# A nanobody against a TusA family sulfurtransferase

Our target was a sulfurtransferase TusA family protein from Paracoccaceae.

Target sequence: MLYDHHLDVKGALCPIPVIKAKKVLAKMSNGQRLLVETSDPVAQLDIPHMCQQFGFTLLEVEEVGGGHTFLVQK

Starting nanobody, numbered sequentially along its chain: QVKLEESGGGLVQAGRSLRLSCAASEHLSSLKDMGWFRQAPGKERESVAVIIIRRDRPSYADSVKGRFTISRDNAKKTLYLQMNSLKPEDTAVYYCAAIEGGLTPFDSWGQGTQVTVSS

Structure prediction before any mutation:
């Protein structure tokens, strides 16, 4: 899927991936998509929870190289 | 700041092919992401194809999947868009763009190249 913004937080641990994703999403226009790359297993819980809490749409989750990528729409 | 220059646009008959080129002022390996975007008259700019450079991971708009292919030549510092089976609705100004580093948007842009597909 296409994206408008890309946040690479591989190597970062909770809570850093969510904190940085929130900061990027706050600056995005509605309908824009953020690709988030993570390696922390906790991101599988934290990113979906962030989306539910703030009303973002989680369009895709993909397992890649021992981590996960998330496609988040504002 | 990376400089991007598109070429290869033109007038082409529907069903034919074009290849766009995007010359970069830096080695592509120094860039995080690159992509092709397009804007038709009276419409918002839309993503056509994007690639994560380090992972060599392309993604395509549904409207072009199977017809368009993004590729690159690292030695020439050039990104390509092969556009096959062109349709009149592909008519637009095509832009090359990059994420050089850090966070967030495609913030380095070329000036664009016009592609016009006639029926």
């Amino acid at each position: 899927m296409l994206y408008d913004h890309h946040l690479d937080v591989k190597g970062a641990l909770c809570p850093i991936p969510v904190i940085k994703a929130k900061k990027v999403l706050a600056k995005m226009s509605n309908g824009q998509r953020l690709l988030v790359e993570t390696s922390d297993p906790v991101a599988q819980l934290d990113i979906p929870h962030m989306c539910q809490q703030f009303g973002f749409t989680l369009l895709e989750v993909e397992e890649v190289g021992g981590g996960h990528t998330f496609l988040v729409q504002k | 700041q990376v400089k991007l220059e598109e070429s290869g646009g033109g007038l082409v008959q529907a069903g034919r092919s074009l290849r766009l080129s995007c010359a970069a002022s830096e080695h592509l390996s120094s860039l995080k992401d690159m992509g092709w975007f397009r804007q038709a008259p009276g419409k918002e700019r839309e993503s056509v194809a994007v690639i994560i450079i380090r992972r060599d991971r392309p993604s395509y708009a549904d409207s072009v999947k199977g017809r368009f292919t993004i590729s690159r030549d690292n030695a020439k510092k050039t990104l390509y868009l092969q556009m096959n089976s062109l349709k009149p609705e592909d008519t637009a100004v095509y832009y090359c763009a990059a994420i050089e580093g850090g966070l967030t948007p495609f913030d380095s842009w070329g000036q664009g190249t016009q592609v016009t597909v006639s029926s």

Every structure and every effect on binding here was computed, and none was measured.

## The CDR1 and CDR3 loops

We began in the binder's CDR1 with lysine 32 to glutamine, and the predicted result was essentially no change in binding. Neither the starting design nor this mutant settled into a reliable position on the target, so there were no contacts to compare. The starting design remained the current lead.

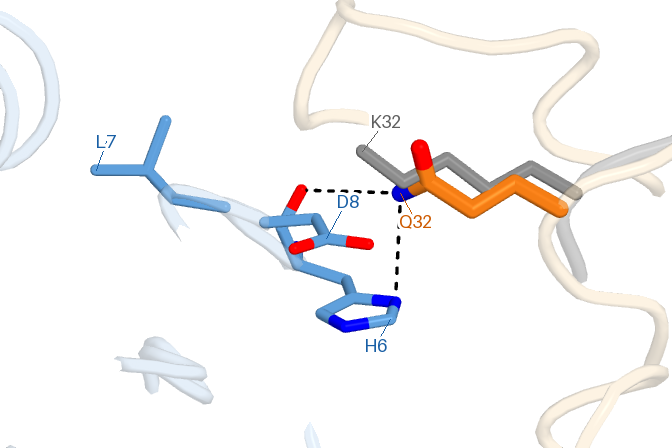
Lysine 32 to glutamine near the target's His6, Leu7 and Asp8, with the old side chain in gray, the new one in orange and target residues in blue. Throughout, dashed lines are the polar contacts of just the one model drawn; the text follows the consensus of the predictions, so the two can differ.

In CDR3, changing proline 105 to threonine greatly increased the predicted affinity. Now we had a defined complex, in which Thr105 hydrogen-bonded to the target's His5 and packed against it. Proline restricts the backbone and has no hydrogen bond donor, while threonine brings both a backbone NH and a hydroxyl. Either the freer loop or the new polar contact may have helped the binder settle. This mutant became the current lead.

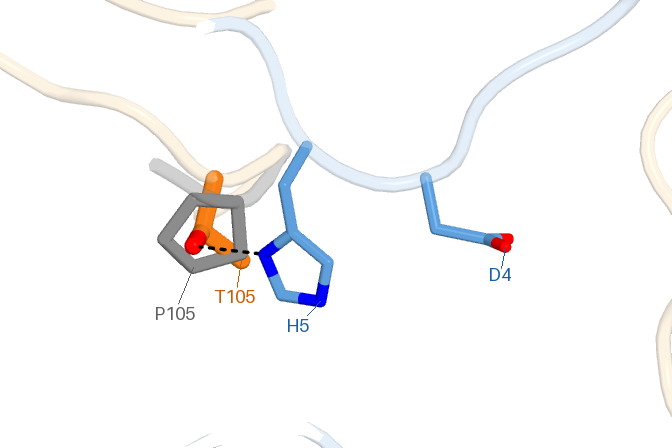
Proline 105 to threonine, with the target's Asp4 and His5.

## Along the target's N-terminal segment

After isoleucine 52 to leucine, in CDR2, the computed affinity stayed about level with the current lead's. Both side chains packed against the target's His6. Elsewhere, the binder's Ser59 picked up the target's Leu2, while its Phe106 let go of Tyr3. The site seemed to accept either of these similarly sized hydrophobic residues, and we kept isoleucine.

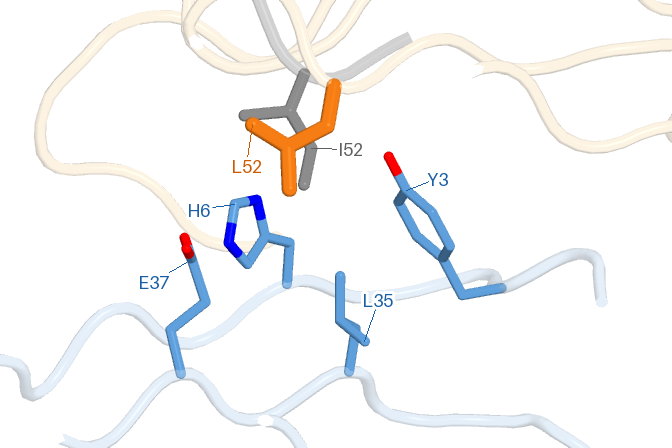
Isoleucine 52 to leucine, with the target's Tyr3, His6, Leu35 and Glu37.

For threonine 104 to glutamine, in CDR3, modelled binding held steady. Thr104 had made a backbone-to-backbone hydrogen bond with the target's His6 and rested against His6 and Leu7. Glutamine preserved all of that and also reached Val24, on a target helix. A bond between main chains can survive a change of side chain, which probably explains the tolerance. The extra reach brought no clear benefit, so threonine stayed.

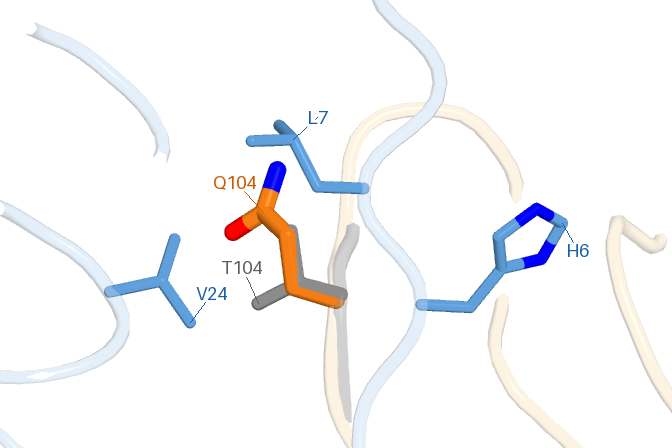
Threonine 104 to glutamine, with the target's His6, Leu7 and Val24.

The valine 50 to tryptophan mutant, in CDR2, was predicted to bind much less tightly than the current lead. Val50 had packed against the target's Leu2 and Tyr3. Tryptophan touched both and added Met1, but the binder's Phe106 lost its contact with Asp4. The large indole ring may have disturbed a fit that suited the compact valine, and the change was dropped.

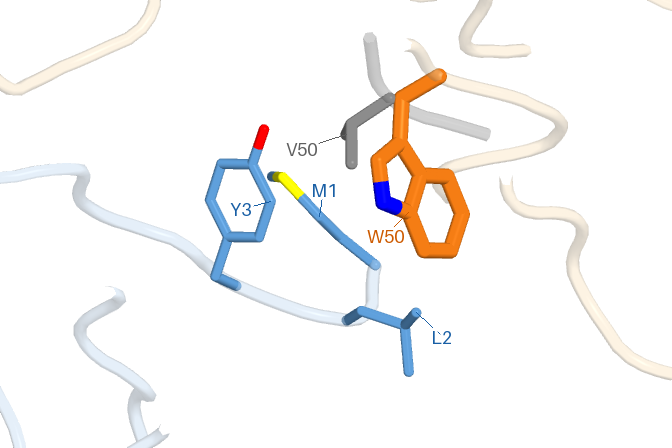
Valine 50 to tryptophan, with the target's Met1, Leu2 and Tyr3.

## Facing Tyr3 and His6

When the binder took on aspartate 33 to glutamine, in CDR1, the predicted result was a large loss of binding. Asp33 had hydrogen-bonded to the target's Tyr3 and His6 and packed against both. With glutamine, the binder no longer had a dependable placement. Glutamine can make hydrogen bonds too, but its extra length may have put the polar group in the wrong place. Aspartate stayed.

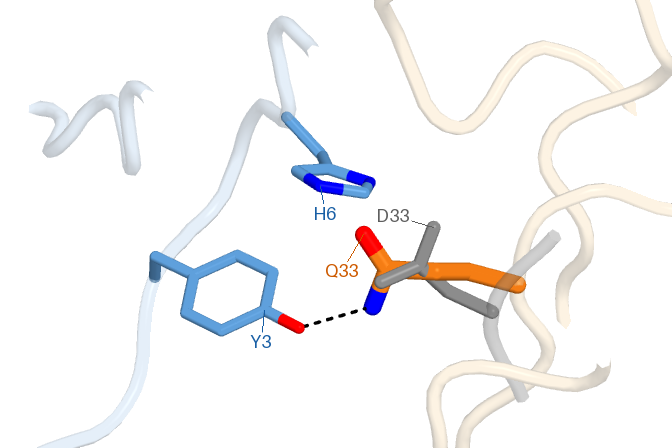
Aspartate 33 to glutamine, with the target's Tyr3 and His6.

Changing aspartate 33 to leucine sharply decreased the computed affinity. Again, no well-defined complex emerged. Leucine branches at the same point as aspartate, but its side chain cannot hydrogen-bond to the target's Tyr3 or His6. Hydrophobic bulk was apparently no substitute for those bonds, and we set this mutant aside.

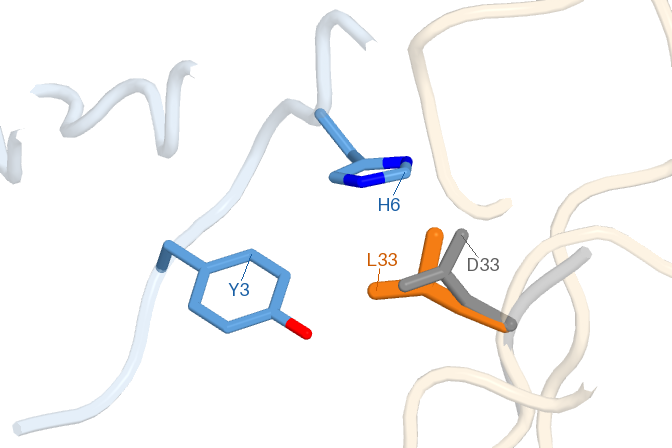
Aspartate 33 to leucine, with the target's Tyr3 and His6.

Following isoleucine 99 to glutamine, in CDR3, the expected affinity fell far below the current lead's. Ile99 had only grazed the target's His6, and glutamine brushed the stretch from Tyr3 to His6 just as lightly. The binder's Ser59 gained packing on Leu2, and its Thr104 gained a backbone hydrogen bond to His5. These contacts did not explain the loss. Isoleucine, which we retained, might have been supporting the loop itself.

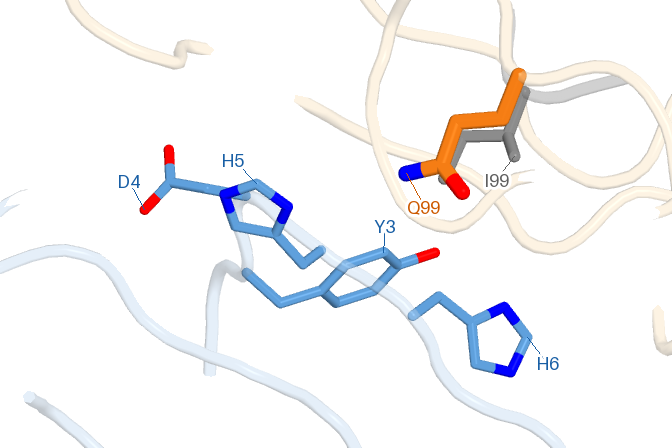
Isoleucine 99 to glutamine, with the target's Tyr3, Asp4, His5 and His6.

For aspartate 33 to tyrosine, predicted binding was much lower. The hydrogen bonds that Asp33 had made to the target's Tyr3 and His6 gave way to an uncertain placement of the whole binder. Tyrosine has a hydroxyl, but carries it at the far end of a rigid ring that was probably too large here. The current lead stood.

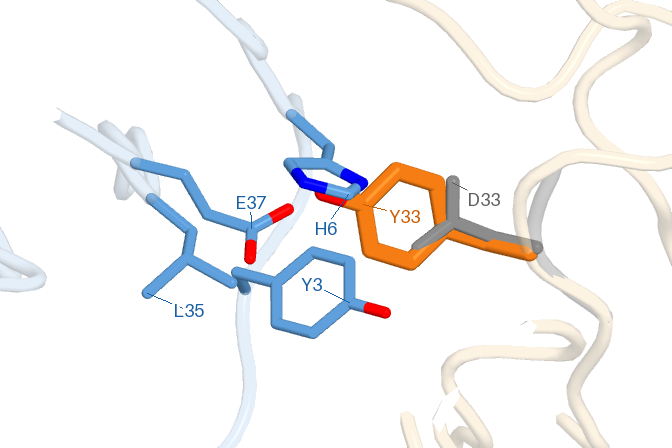
Aspartate 33 to tyrosine, laid onto the earlier design's pose, with the target's Tyr3, His6, Leu35 and Glu37.

The isoleucine 99 to valine mutant was modelled as binding far less tightly than the current lead. Valine is just one carbon shorter, and the light touch on the target's His6 disappeared with no stable contact in its place. That was a steep price for so small a contact, suggesting that isoleucine's exact shape mattered to the surrounding structure. We did not keep valine.

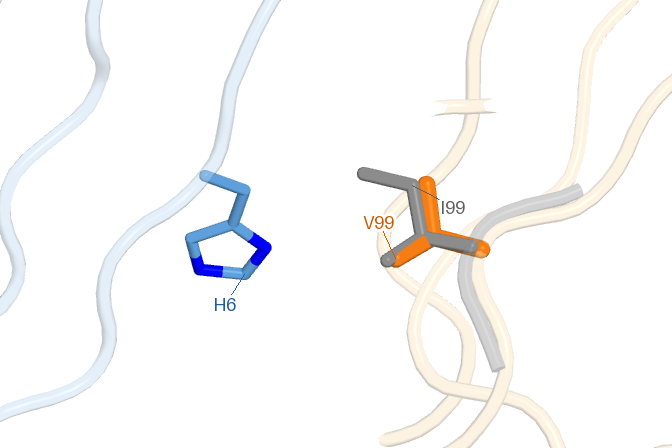
Isoleucine 99 to valine, with the target's His6.

With aspartate 33 to asparagine, the computed result was a large loss of binding. Asparagine is nearly the same size as aspartate, and it still hydrogen-bonded to the target's Tyr3 and His6. It packed only on His6, however, and the binder's Arg55 lost its contact with Val64. Swapping a carboxylate for an amide may have shifted the fit, though the contacts hardly accounted for so large an effect. Aspartate stayed in place.

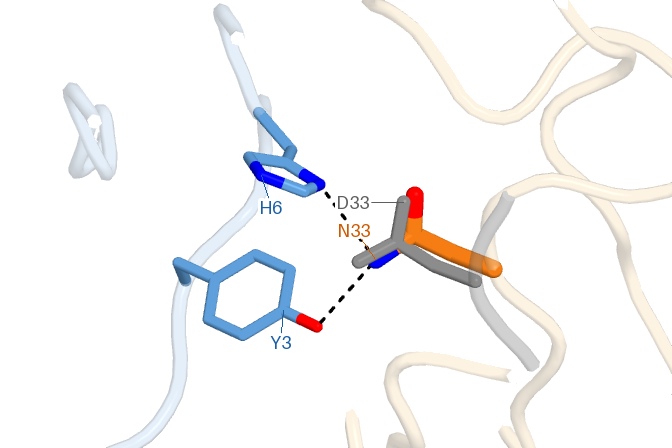
Aspartate 33 to asparagine, with the target's Tyr3 and His6.

Next door in CDR1, changing lysine 32 to serine increased the predicted affinity. Lys32 had packed against the target's His6 and hydrogen-bonded to its backbone. Serine gave up the packing but still made a hydrogen bond to His6. Perhaps a neutral polar residue did that job at less cost than a long, flexible, charged one. We carried Ser32 forward alongside Thr105.

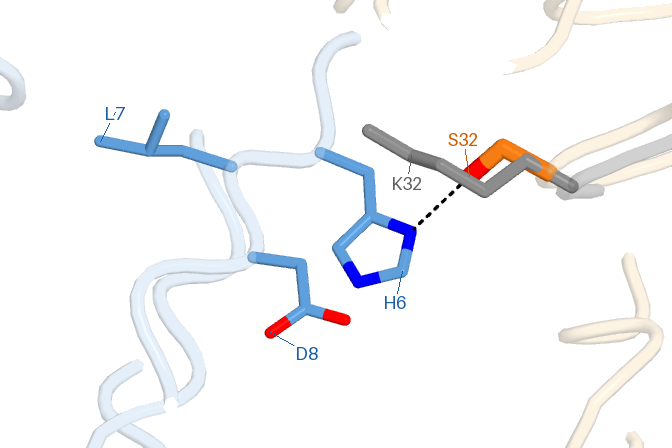
Lysine 32 to serine, with the target's His6, Leu7 and Asp8.

After aspartate 33 to serine, the modelled affinity rose above the current lead's. Serine kept the hydrogen bonds to the target's Tyr3 and His6, and packed on Tyr3 alone. Around it, the binder's Ile51 and Ile52 gained backbone hydrogen bonds to Tyr3, and Ile99 now packed on His6 while Ile52 ceased to.

So a negative charge was not required at this position. Serine was the only replacement smaller than aspartate, and my reading is that it preserved the hydrogen bonds while letting Tyr3 settle against CDR2. This mutant became the current lead.

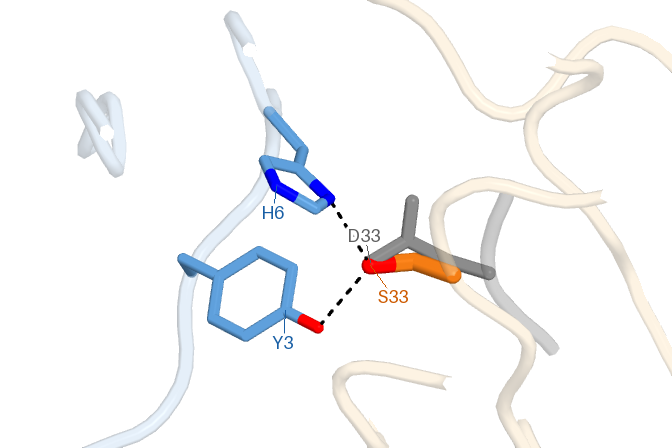
Aspartate 33 to serine, with the target's Tyr3 and His6.

## The CDR2 edge and the His6 strand

For arginine 55 to threonine, in CDR2, expected binding was lower. Arg55 had lain against the target's Val64, whereas the shorter threonine only skimmed Val64 and Glu37. The binder's Arg54 gained a salt bridge with Glu37 and packing on Lys10, but its Ile52 lost the backbone hydrogen bond to Tyr3. The new contacts apparently did not compensate. Arginine's reach and charge plausibly suited this glutamate-bearing surface, and we kept it.

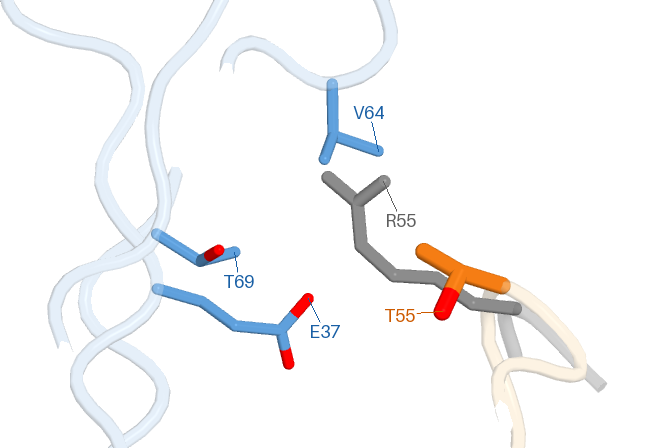
Arginine 55 to threonine, with the target's Glu37, Val64 and Thr69.

The serine 33 to tyrosine mutant was predicted to bind much less tightly than the current lead. Where Ser33 had hydrogen-bonded to the target's Tyr3 and His6, tyrosine left the binder without a convincing position. This repeated what we had seen in the earlier background, and again pointed to a lack of room. Serine stayed.

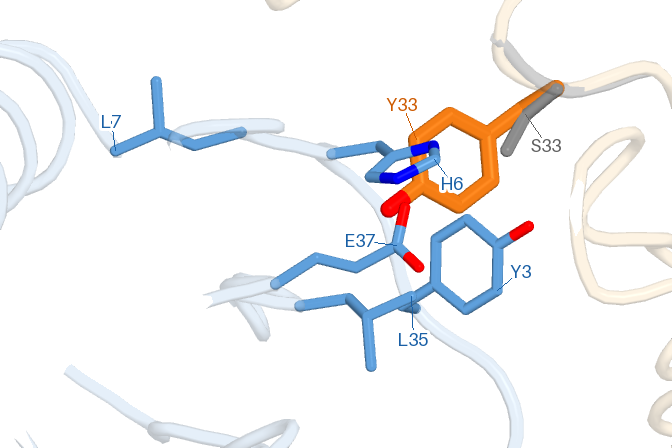
Serine 33 to tyrosine, laid onto the earlier design's pose, with the target's Tyr3, His6, Leu7, Leu35 and Glu37.

When the binder took on threonine 104 to histidine, the computed result was no real change in binding. In the current lead, Thr104 packed on the target's His6, Leu7 and Val24. Histidine lost the packing on His6, but kept the rest along with the backbone-to-backbone hydrogen bond. As with glutamine, the main chain seemed to matter more than the side chain, and we stayed with threonine.

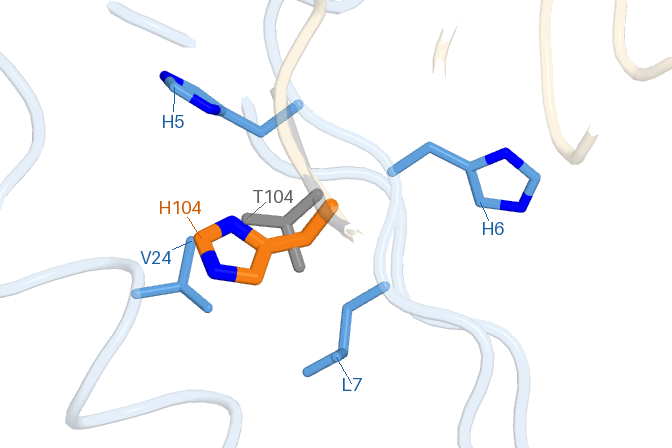
Threonine 104 to histidine, with the target's His5, His6, Leu7 and Val24.

Changing isoleucine 99 to threonine greatly decreased the modelled affinity. Threonine still packed on the target's His6, but the binder's Thr104 lost both its main-chain bond and its packing there, and Ile52 lost its backbone bond to Tyr3. There were gains too, as Ser32 hydrogen-bonded to the target's Asp8, Ser47 hydrogen-bonded to Asp4, and Ser33 packed on His6. The rearrangement fitted the idea that isoleucine helped hold the loops in position, and we kept it.

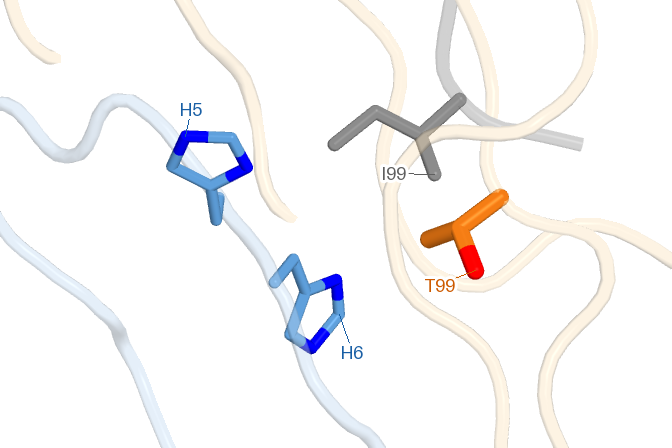
Isoleucine 99 to threonine, with the target's His5 and His6.

Following serine 32 to glutamine, the predicted affinity increased over the current lead's. By this stage, Ser32 only packed against the target's His6. Glutamine hydrogen-bonded to the His6 backbone and packed on both His6 and Asp8, while the binder's Ile52 regained its contact with His6. It seemed to offer lysine's reach without the charge, and we adopted it.

Remember that glutamine here had made no predicted difference in the starting design. Its benefit apparently depended on the rest of the interface being in place.

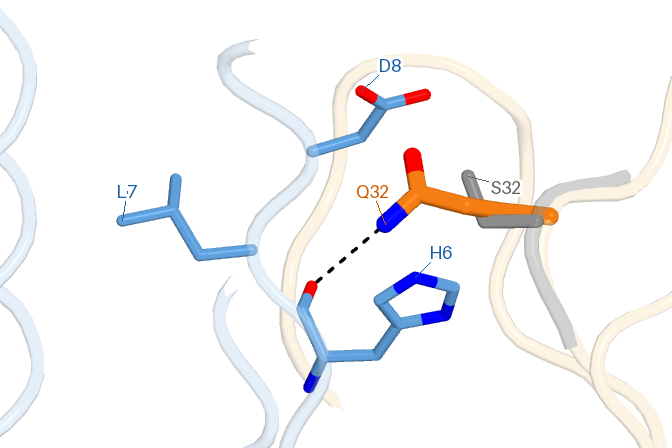
Serine 32 to glutamine, with the target's His6, Leu7 and Asp8.

## The assembled interface

That mutant was the best design overall. It differed from the start by lysine 32 to glutamine, aspartate 33 to serine and proline 105 to threonine. Its interface was confidently modelled, and its predicted binding was far stronger than the starting design's.

Final sequence: QVKLEESGGGLVQAGRSLRLSCAASEHLSSLQSMGWFRQAPGKERESVAVIIIRRDRPSYADSVKGRFTISRDNAKKTLYLQMNSLKPEDTAVYYCAAIEGGLTTFDSWGQGTQVTVSS

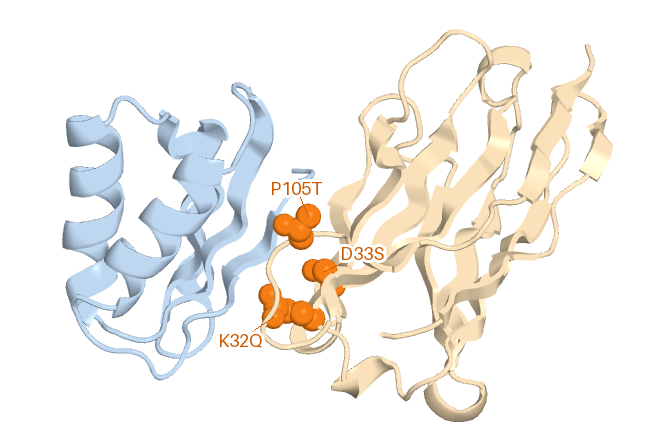
The whole final complex, with the target in pale blue, the binder in pale orange and the side chains that differ from the start as orange spheres.

So what did this target want? The predictions favored a binder that gripped its N-terminal segment, especially Tyr3, His5 and His6. In CDR1, they favored a small hydrogen-bonding residue at position 33, with serine the best tried, and a neutral polar side chain at 32, preferably glutamine, long enough to reach the target's His6 backbone.

In CDR3, they favored threonine at 105 against the target's His5, and isoleucine specifically at 99. Position 104 supplied a main-chain bond to His6 and accepted threonine, glutamine or histidine. The binder's Phe106, never varied, covered the target's Tyr3 and Asp4.

In CDR2, they favored compact valine at 50, an aliphatic residue at 52 and arginine at 55, with the backbones of Ile51 and Ile52 bonding to the target's Tyr3. In the final model, the binder's Arg55 formed salt bridges with the target's Glu37 and Glu62, and its untested Arg57 did so with Glu60 and Glu62.

The predictions argued against proline at 105, tryptophan at 50, threonine at 55, and shorter or polar replacements at 99. At 33, they disfavored every replacement tried that was aspartate's size or larger, even the closely related asparagine. Touching more of the target was not enough, and the favored designs kept the close fit around its Tyr3 and His6.